Reading a minibinder interface on a bacterial transcriptional regulator

The target is a bacterial transcriptional regulator, or possibly one domain of it. The site is a mostly helical surface in its N-terminal half, where acidic side chains mix with hydrophobic ones. The binder has 92 residues and meets the site chiefly through helices 1 and 4.

Target sequence: MKDLKNALDLENYIVNDLKTDEDIKLYLNANLKDYLEDGDFNSFCRALEIVIKAKDTVAGFAQKAGISRTHLYSIFKNEKEPKFSTVVKIFQELGYELEIA

Starting binder: HKKKSKKAYLDILKKFRKVFEKEYNKIAKELDEDSEDFNKKLHEKLIDYLLEEGYISEEQYEELKELAKEKNAEDSHEVFKVLAIVLKKIAQ

Folding the sequences together gives this model.
């Protein structure tokens, strides 16, 4: 689902409901759990767009993470699969670390 | 009077978004996104989902279906008004 009018409106409702860093973390973890169970990476990338927008603008986030805005949008629209290093940059800019438990 | 935890609410939002995306993409293969029927079909599928999951009663289902018919569902705001009503009811 790409820059469709109705999809943007739903995303904005969800973004507005992610009011705290804990809300963002809960939402992201719920989506990550689904990805680990069903392998739907495209849906997970759309969840990344939502949590990024809850923390910052896409442009501001891109600059801080060292990822081009165009590349982030292509990931959100499922037009390009990101390298793992790109996923790590996104998590680190969101304030998270990846660990093996 | 009861409240669902924020975690449970956000999980419901996530599931609803995934259903929204699935149904949106299916309808977009058959109808123009600007067509009158697009939002109507999308609305109906989302309301069907809520009944199937047990989030709404059959009476609420019929009320929401009639509300969607009475309002012009061409505008994304009309879709979100129905969604917001239902999601707030689920969260309470």
């Amino acid at each position: 689902m790409k820059d469709l009018k109705n999809a943007l409106d739903l995303e904005n409702y969800i973004v507005n409901d992610l009011k705290t860093d804990e809300d963002i973390k809960l939402y992201l973890n719920a989506n990550l759990k689904d990805y680990l169970e069903d392998g739907d990476f495209n849906s997970f990338c759309r969840a990344l767009e939502i949590v990024i927008k809850a923390k910052d603008t896409v442009a501001g986030f891109a600059q801080k993470a060292g990822i081009s805005r165009t590349h982030l949008y292509s990931i959100f629209k499922n037009e390009k699969e990101p390298k793992f290093s790109t996923v790590v940059k996104i998590f680190q800019e969101l304030g998270y670390e990846l660990e093996i438990a | 009077h009861k409240k669902k935890s924020k975690k449970a609410y956000l999980d419901i939002l996530k599931k609803f978004r995934k259903v929204f995306e699935k149904e949106y993409n299916k309808i977009a293969k058959e109808l123009d996104e600007d067509s009158e029927d697009f939002n109507k079909k999308l609305h109906e599928k989302l309301i069907d989902y809520l009944l199937e999951e047990g989030y709404i009663s059959e009476e609420q289902y019929e009320e929401l279906k009639e509300l969607a018919k009475e309002k012009n569902a061409e505008d994304s705001h009309e879709v979100f008004k129905v969604l917001a009503i239902v999601l707030k009811k689920i969260a309470q």

All structures here are computer models, and all outcomes are predicted from them rather than measured. Each step puts mutations into the running best, initially the starting binder, and they carry forward only if the design improves.

Step 1. Do K7P, R17K, Y24V and L83F leave the binder's affinity intact?

Result: No, predicted affinity drops sharply. No reliable bound arrangement emerges. Binder Arg17 originally hydrogen bonds to target Asn31 and Ser43, which lysine may not reproduce, and proline at 7 could distort helix 1. The four effects cannot be separated.

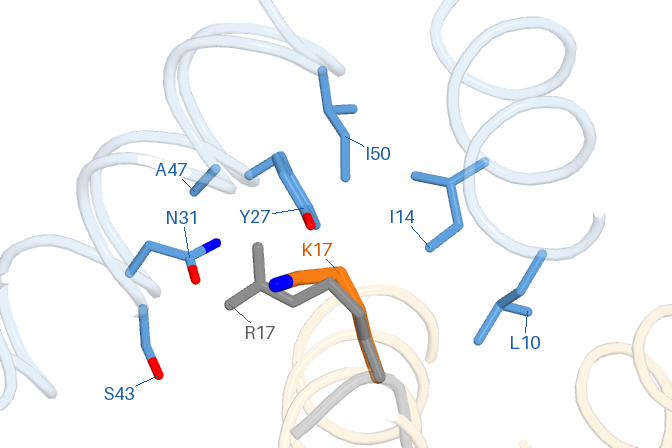
R17K near target Asn31 and Ser43, with the old side chain gray, the new one orange and target residues blue, as in all close-ups. Dashes in these pictures mark polar contacts in a single prediction; a bond that most other predictions lack is treated as absent in the text.

Step 2. Is the K14A variant an improvement over the running best?

Result: Yes, a predicted improvement, and K14A is kept. In helix 1, alanine still rests against target Tyr27 and Ala30 but gives up lysine's contact with Asn31 and salt bridge to Asp34. Binder Lys15 now pairs with target Asp34 and Glu37. A small residue probably fits better here, while its neighbor supplies the charge.

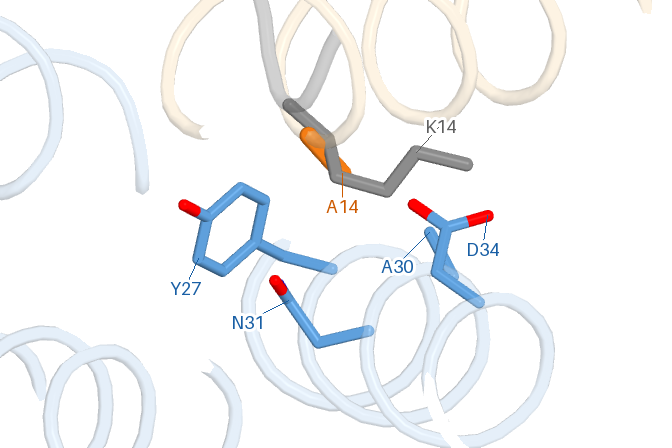
K14A beside target Tyr27, Ala30, Asn31 and Asp34.

Step 3. Do Y9V, K15M and E21P leave the target bound more firmly?

Result: No, far less firmly in the prediction. The model finds no convincing complex. The replaced helix 1 residues provided a hydrogen bond to target Asp17 and salt bridges to Asp34, Glu37 and Arg46. None of the new side chains can make these, and proline may also break the helix.

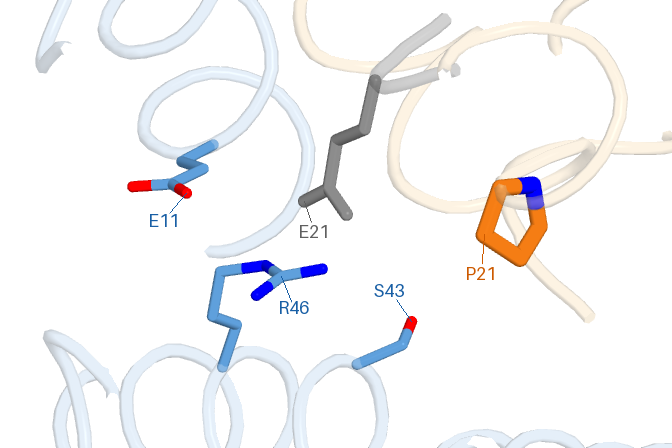
E21P, laid onto the earlier design's pose, near target Glu11, Ser43 and Arg46.

Step 4. Do D11E, R17Y, N39R and I90A preserve affinity?

Result: Yes, predicted affinity is about intact, and the running best stays. Binder Tyr17 loses arginine's hydrogen bonds but packs against target Leu10, Ile14 and Ile50. Binder Glu11 reaches target Ala30, while Arg39 in helix 2 loses a hydrogen bond to target Asn6. Added packing may offset the lost polar contacts.

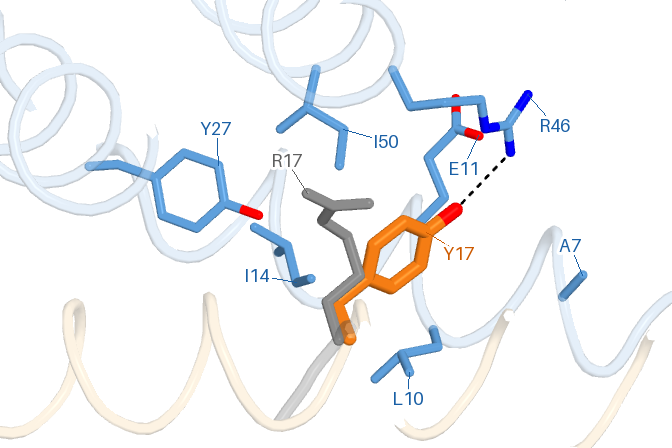
R17Y among target Leu10, Ile14 and Ile50.

Step 5. Does the variant with A8R, F20Y and E33P improve on the running best?

Result: Yes, it is predicted to, and all three carry forward. Binder Tyr20 keeps phenylalanine's packing against target Ala7 and Leu10, and its hydroxyl adds hydrogen bonds to the backbone of Asn6 and Ala7. This is the likeliest contributor, though untested alone, since binder Arg8 has no lasting contact and loop residue Pro33 only grazes the target.

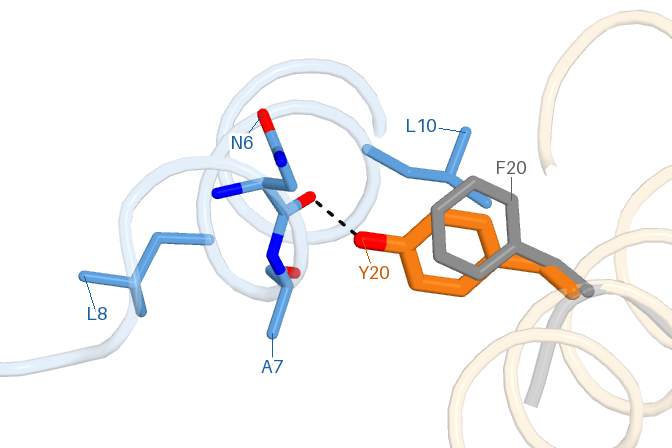
F20Y beside target Asn6, Ala7 and Leu10.

Step 6. Is the target held more firmly with Y9H, K18E, E21D and Y24N?

Result: No, less firmly in the model. The binder shifts position. Its residue 18 trades a salt bridge to target Asp38 for likely repulsion from Asp34, Asp38 and Asp40. The shorter binder Asp21 hardly reaches target Arg46, and Asn24 loses tyrosine's packing, although His9 retains the hydrogen bond to target Asp17.

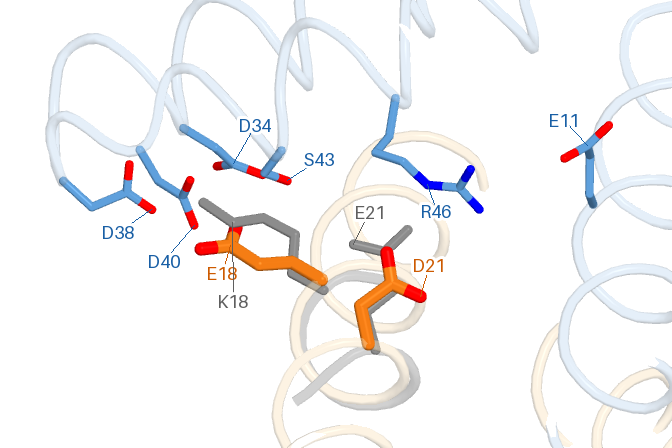
K18E and E21D near target Asp34, Asp38, Asp40 and Arg46.

Step 7. Do K3Y, E21L, N39R and H77N leave affinity intact?

Result: Predicted affinity actually increases, and all four are kept. Binder Tyr3 gains packing against target Leu26. Binder Leu21 still lies against target Arg46, losing the salt bridge but removing a negative charge near target Glu11, which now pairs with binder Arg17. These gains may outweigh the hydrogen bonds that binder positions 39 and 77 lose to target Asn6 and Asp9.

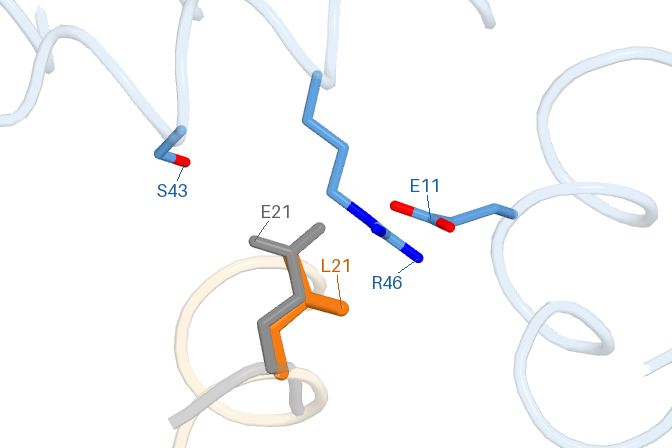
E21L near target Glu11, Ser43 and Arg46.

Step 8. Is the variant with L10F, D34N and I47A an improvement?

Result: No, it is a predicted setback. Binder Phe10 keeps leucine's contacts with target Asp23, Leu26 and Tyr27 and adds Leu18, while binder Ser76 loses its hydrogen bond to target Asp9. The other mutations have no persistent target contact, although shrinking Ile47 might loosen the binder's fold.

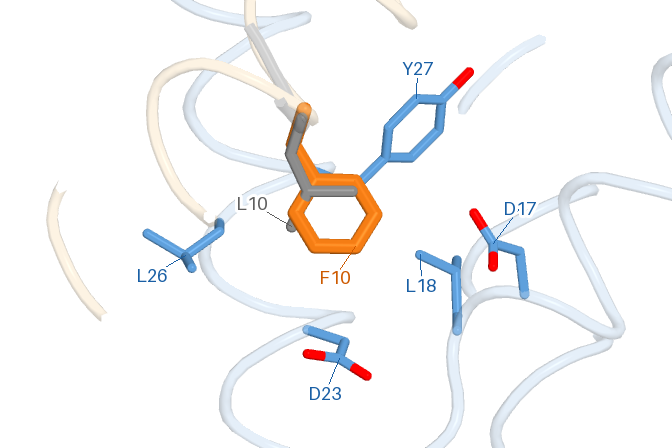
L10F among target Leu18, Asp23, Leu26 and Tyr27.

Step 9. Does L10F alone leave the target bound more firmly?

Result: No, about as firmly by prediction, so the binder keeps Leu10. The ring again reaches target Leu18, suggesting room for extra bulk without reward. The previous loss therefore probably involves D34N or I47A.

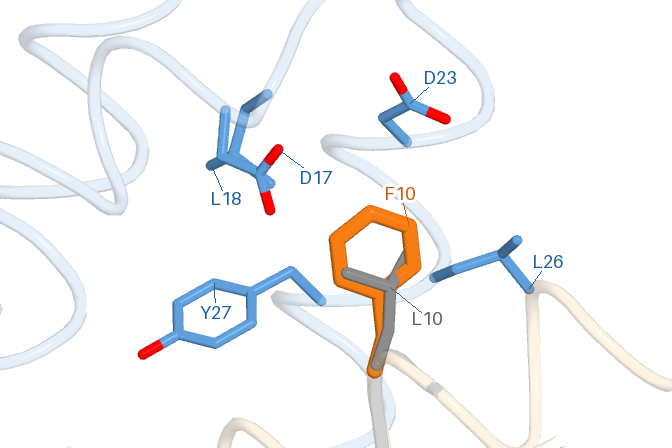
L10F alone, near target Leu18, Leu26 and Tyr27.

Step 10. Does affinity survive K6Y, F16V and F80R?

Result: No, computed affinity falls steeply. Binder position 6 loses its salt bridge to target Asp23 and its packing on Leu26. Binder Phe16 in helix 1 and Phe80 in helix 4 both covered target Leu10, and neither replacement does. Uncovering that hydrophobic side chain is plausibly costly.

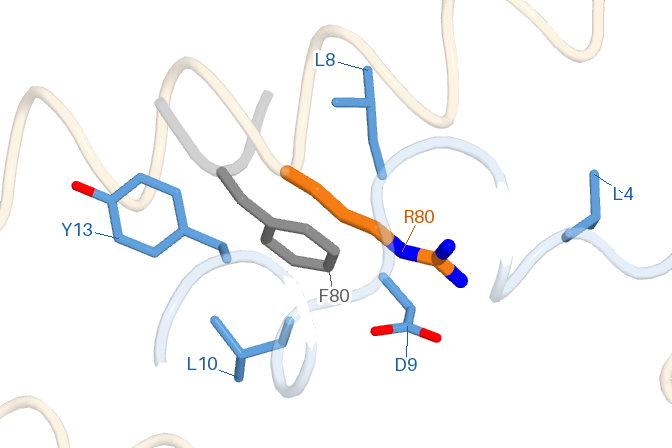
F80R near target Asp9, Leu10 and Tyr13.

Step 11. Do Y9R, L10E and Y24H improve on the running best?

Result: No, they are predicted to be far worse. Binder Arg9 turns a hydrogen bond to target Asp17 into a salt bridge, and His24 touches target Asp3. However, binder Glu10 puts a negative charge near target Asp17 and Asp23, in a spot suited to leucine or phenylalanine. That mismatch is the leading suspect.

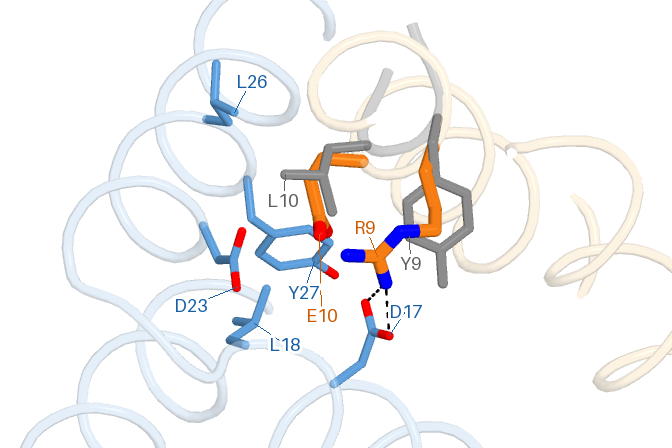
L10E and Y9R near target Asp17, Asp23, Leu26 and Tyr27.

Step 12. Is the target bound more firmly with S57T?

Result: No, just as firmly in the model, and the mutation is dropped. Neither serine nor threonine at this binder loop position makes a lasting target contact.

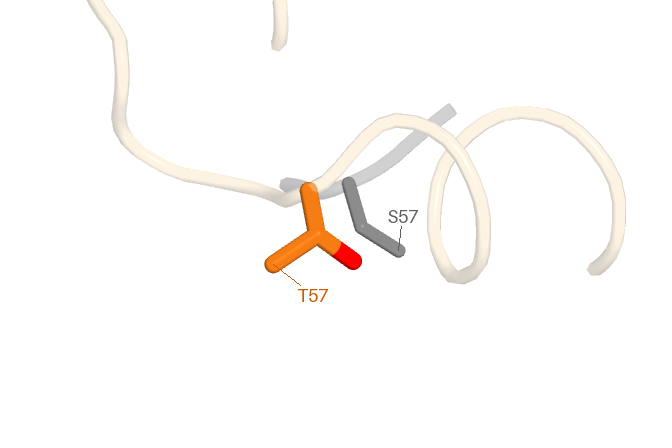
S57T, with no target residue close enough to be drawn.

Step 13. Do R17Y, P33E, D34N and N77D leave affinity intact?

Result: No, predicted affinity drops. Binder Tyr17 hydrogen bonds to target Glu11 but loses arginine's salt bridge there and its hydrogen bonds to Tyr27, Asn31 and Ser43. Binder Asp77 also brings a like charge near target Asp9. Tyrosine was tolerated in step 4, so the accompanying mutations or the newer salt bridge may make the difference.

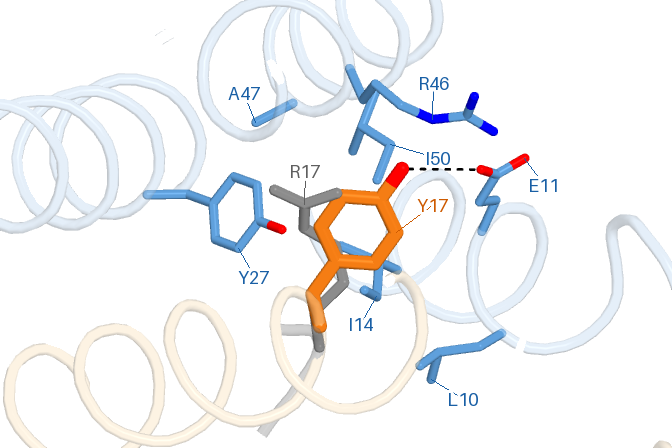
R17Y near target Glu11, Ile14, Arg46 and Ile50.

Step 14. Is the variant with K7M, R17F and Y24F an improvement?

Result: No, it is predicted to be worse. Binder Met7 keeps contact with target Leu26, and Phe24 gains packing on target Leu4, Asn6 and Ala7. Binder Phe17 nestles against target Leu10, Ile14 and Ile50 but has no polar group. The extra packing apparently fails to replace arginine's network, though the mutation is not isolated.

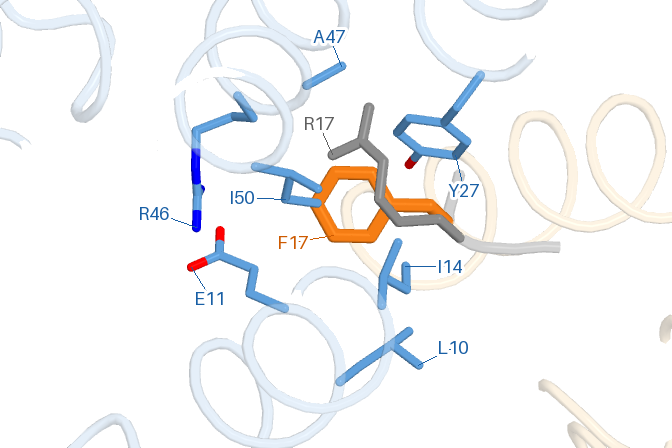
R17F among target Leu10, Glu11, Ile14 and Ile50.

Step 15. Does L13P leave the target bound more firmly?

Result: No, far less firmly by prediction. No dependable binding mode remains. Binder Leu13 packs against target Ile14 and Tyr27 from the middle of helix 1. Proline lacks its reach and the backbone NH a helix needs, so it probably damages both packing and shape.

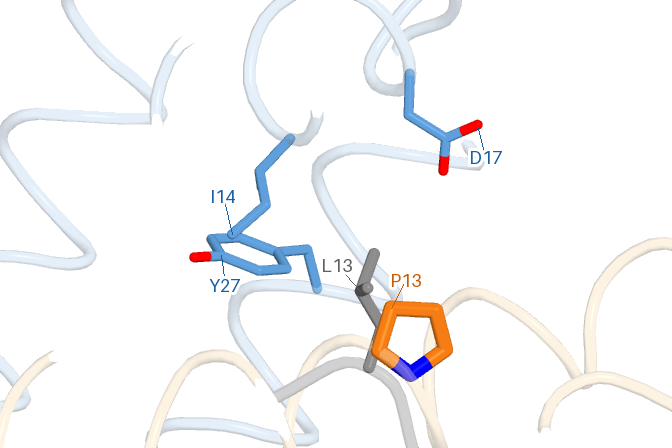
L13P near target Ile14, Asp17 and Tyr27.

Step 16. Do A14K, L21E and L67E preserve affinity?

Result: No, modelled affinity drops. Binder Lys14 regains its salt bridge to target Asp34, but Lys15 loses its own. Binder Glu21 again sits near target Glu11, now without a salt bridge to Arg46, while position 67 makes no stable contact. The loss agrees with steps 2 and 7.

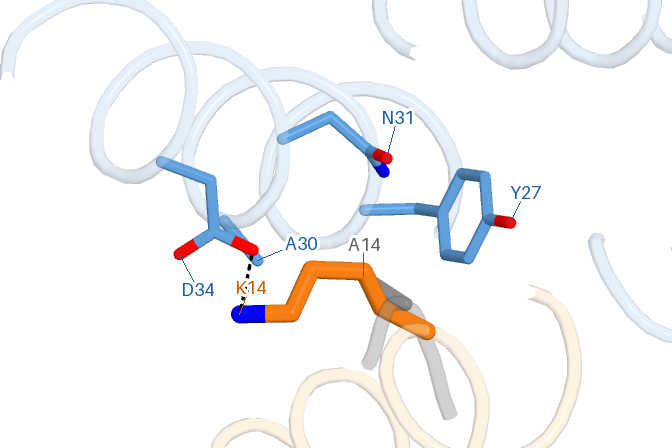
A14K beside target Tyr27, Ala30, Asn31 and Asp34.

The best design overall comes from step 7 and is predicted, with a confidently modelled interface, to bind far better than the start. It carries K3Y, A8R, K14A, F20Y, E21L, E33P, N39R and H77N.

Final binder: HKYKSKKRYLDILAKFRKVYLKEYNKIAKELDPDSEDFRKKLHEKLIDYLLEEGYISEEQYEELKELAKEKNAEDSNEVFKVLAIVLKKIAQ

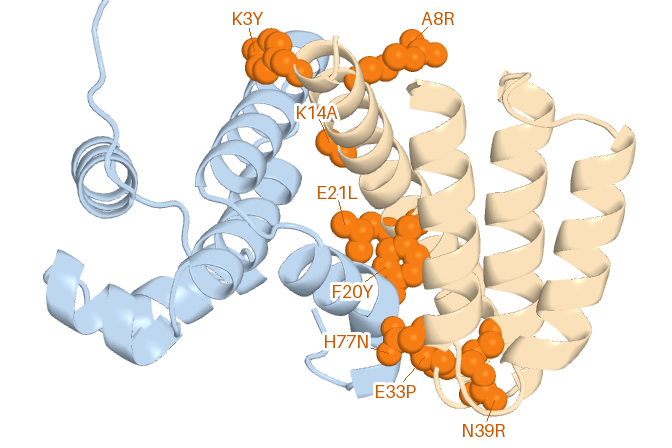
The final complex, with the target pale blue, the binder pale orange and side chains that differ from the start as orange spheres.

The predictions favor an unbroken helix 1 with hydrophobic residues at binder positions 10 and 13, near target Ile14, Leu26 and Tyr27, and aromatics at 16, 20 and 80 covering target Leu10. They favor alanine over lysine at 14, the only gain traced to a single mutation. Evidence from combined mutations points to tyrosine at 3 and 20, leucine at 21, arginine at 17 for its polar network, and lysines at 6, 15 and 18 facing target acids. They disfavor prolines within helix 1, loss of the aromatic cover, and negative charges at binder positions 10, 18, 21 and 77, close to the target's own.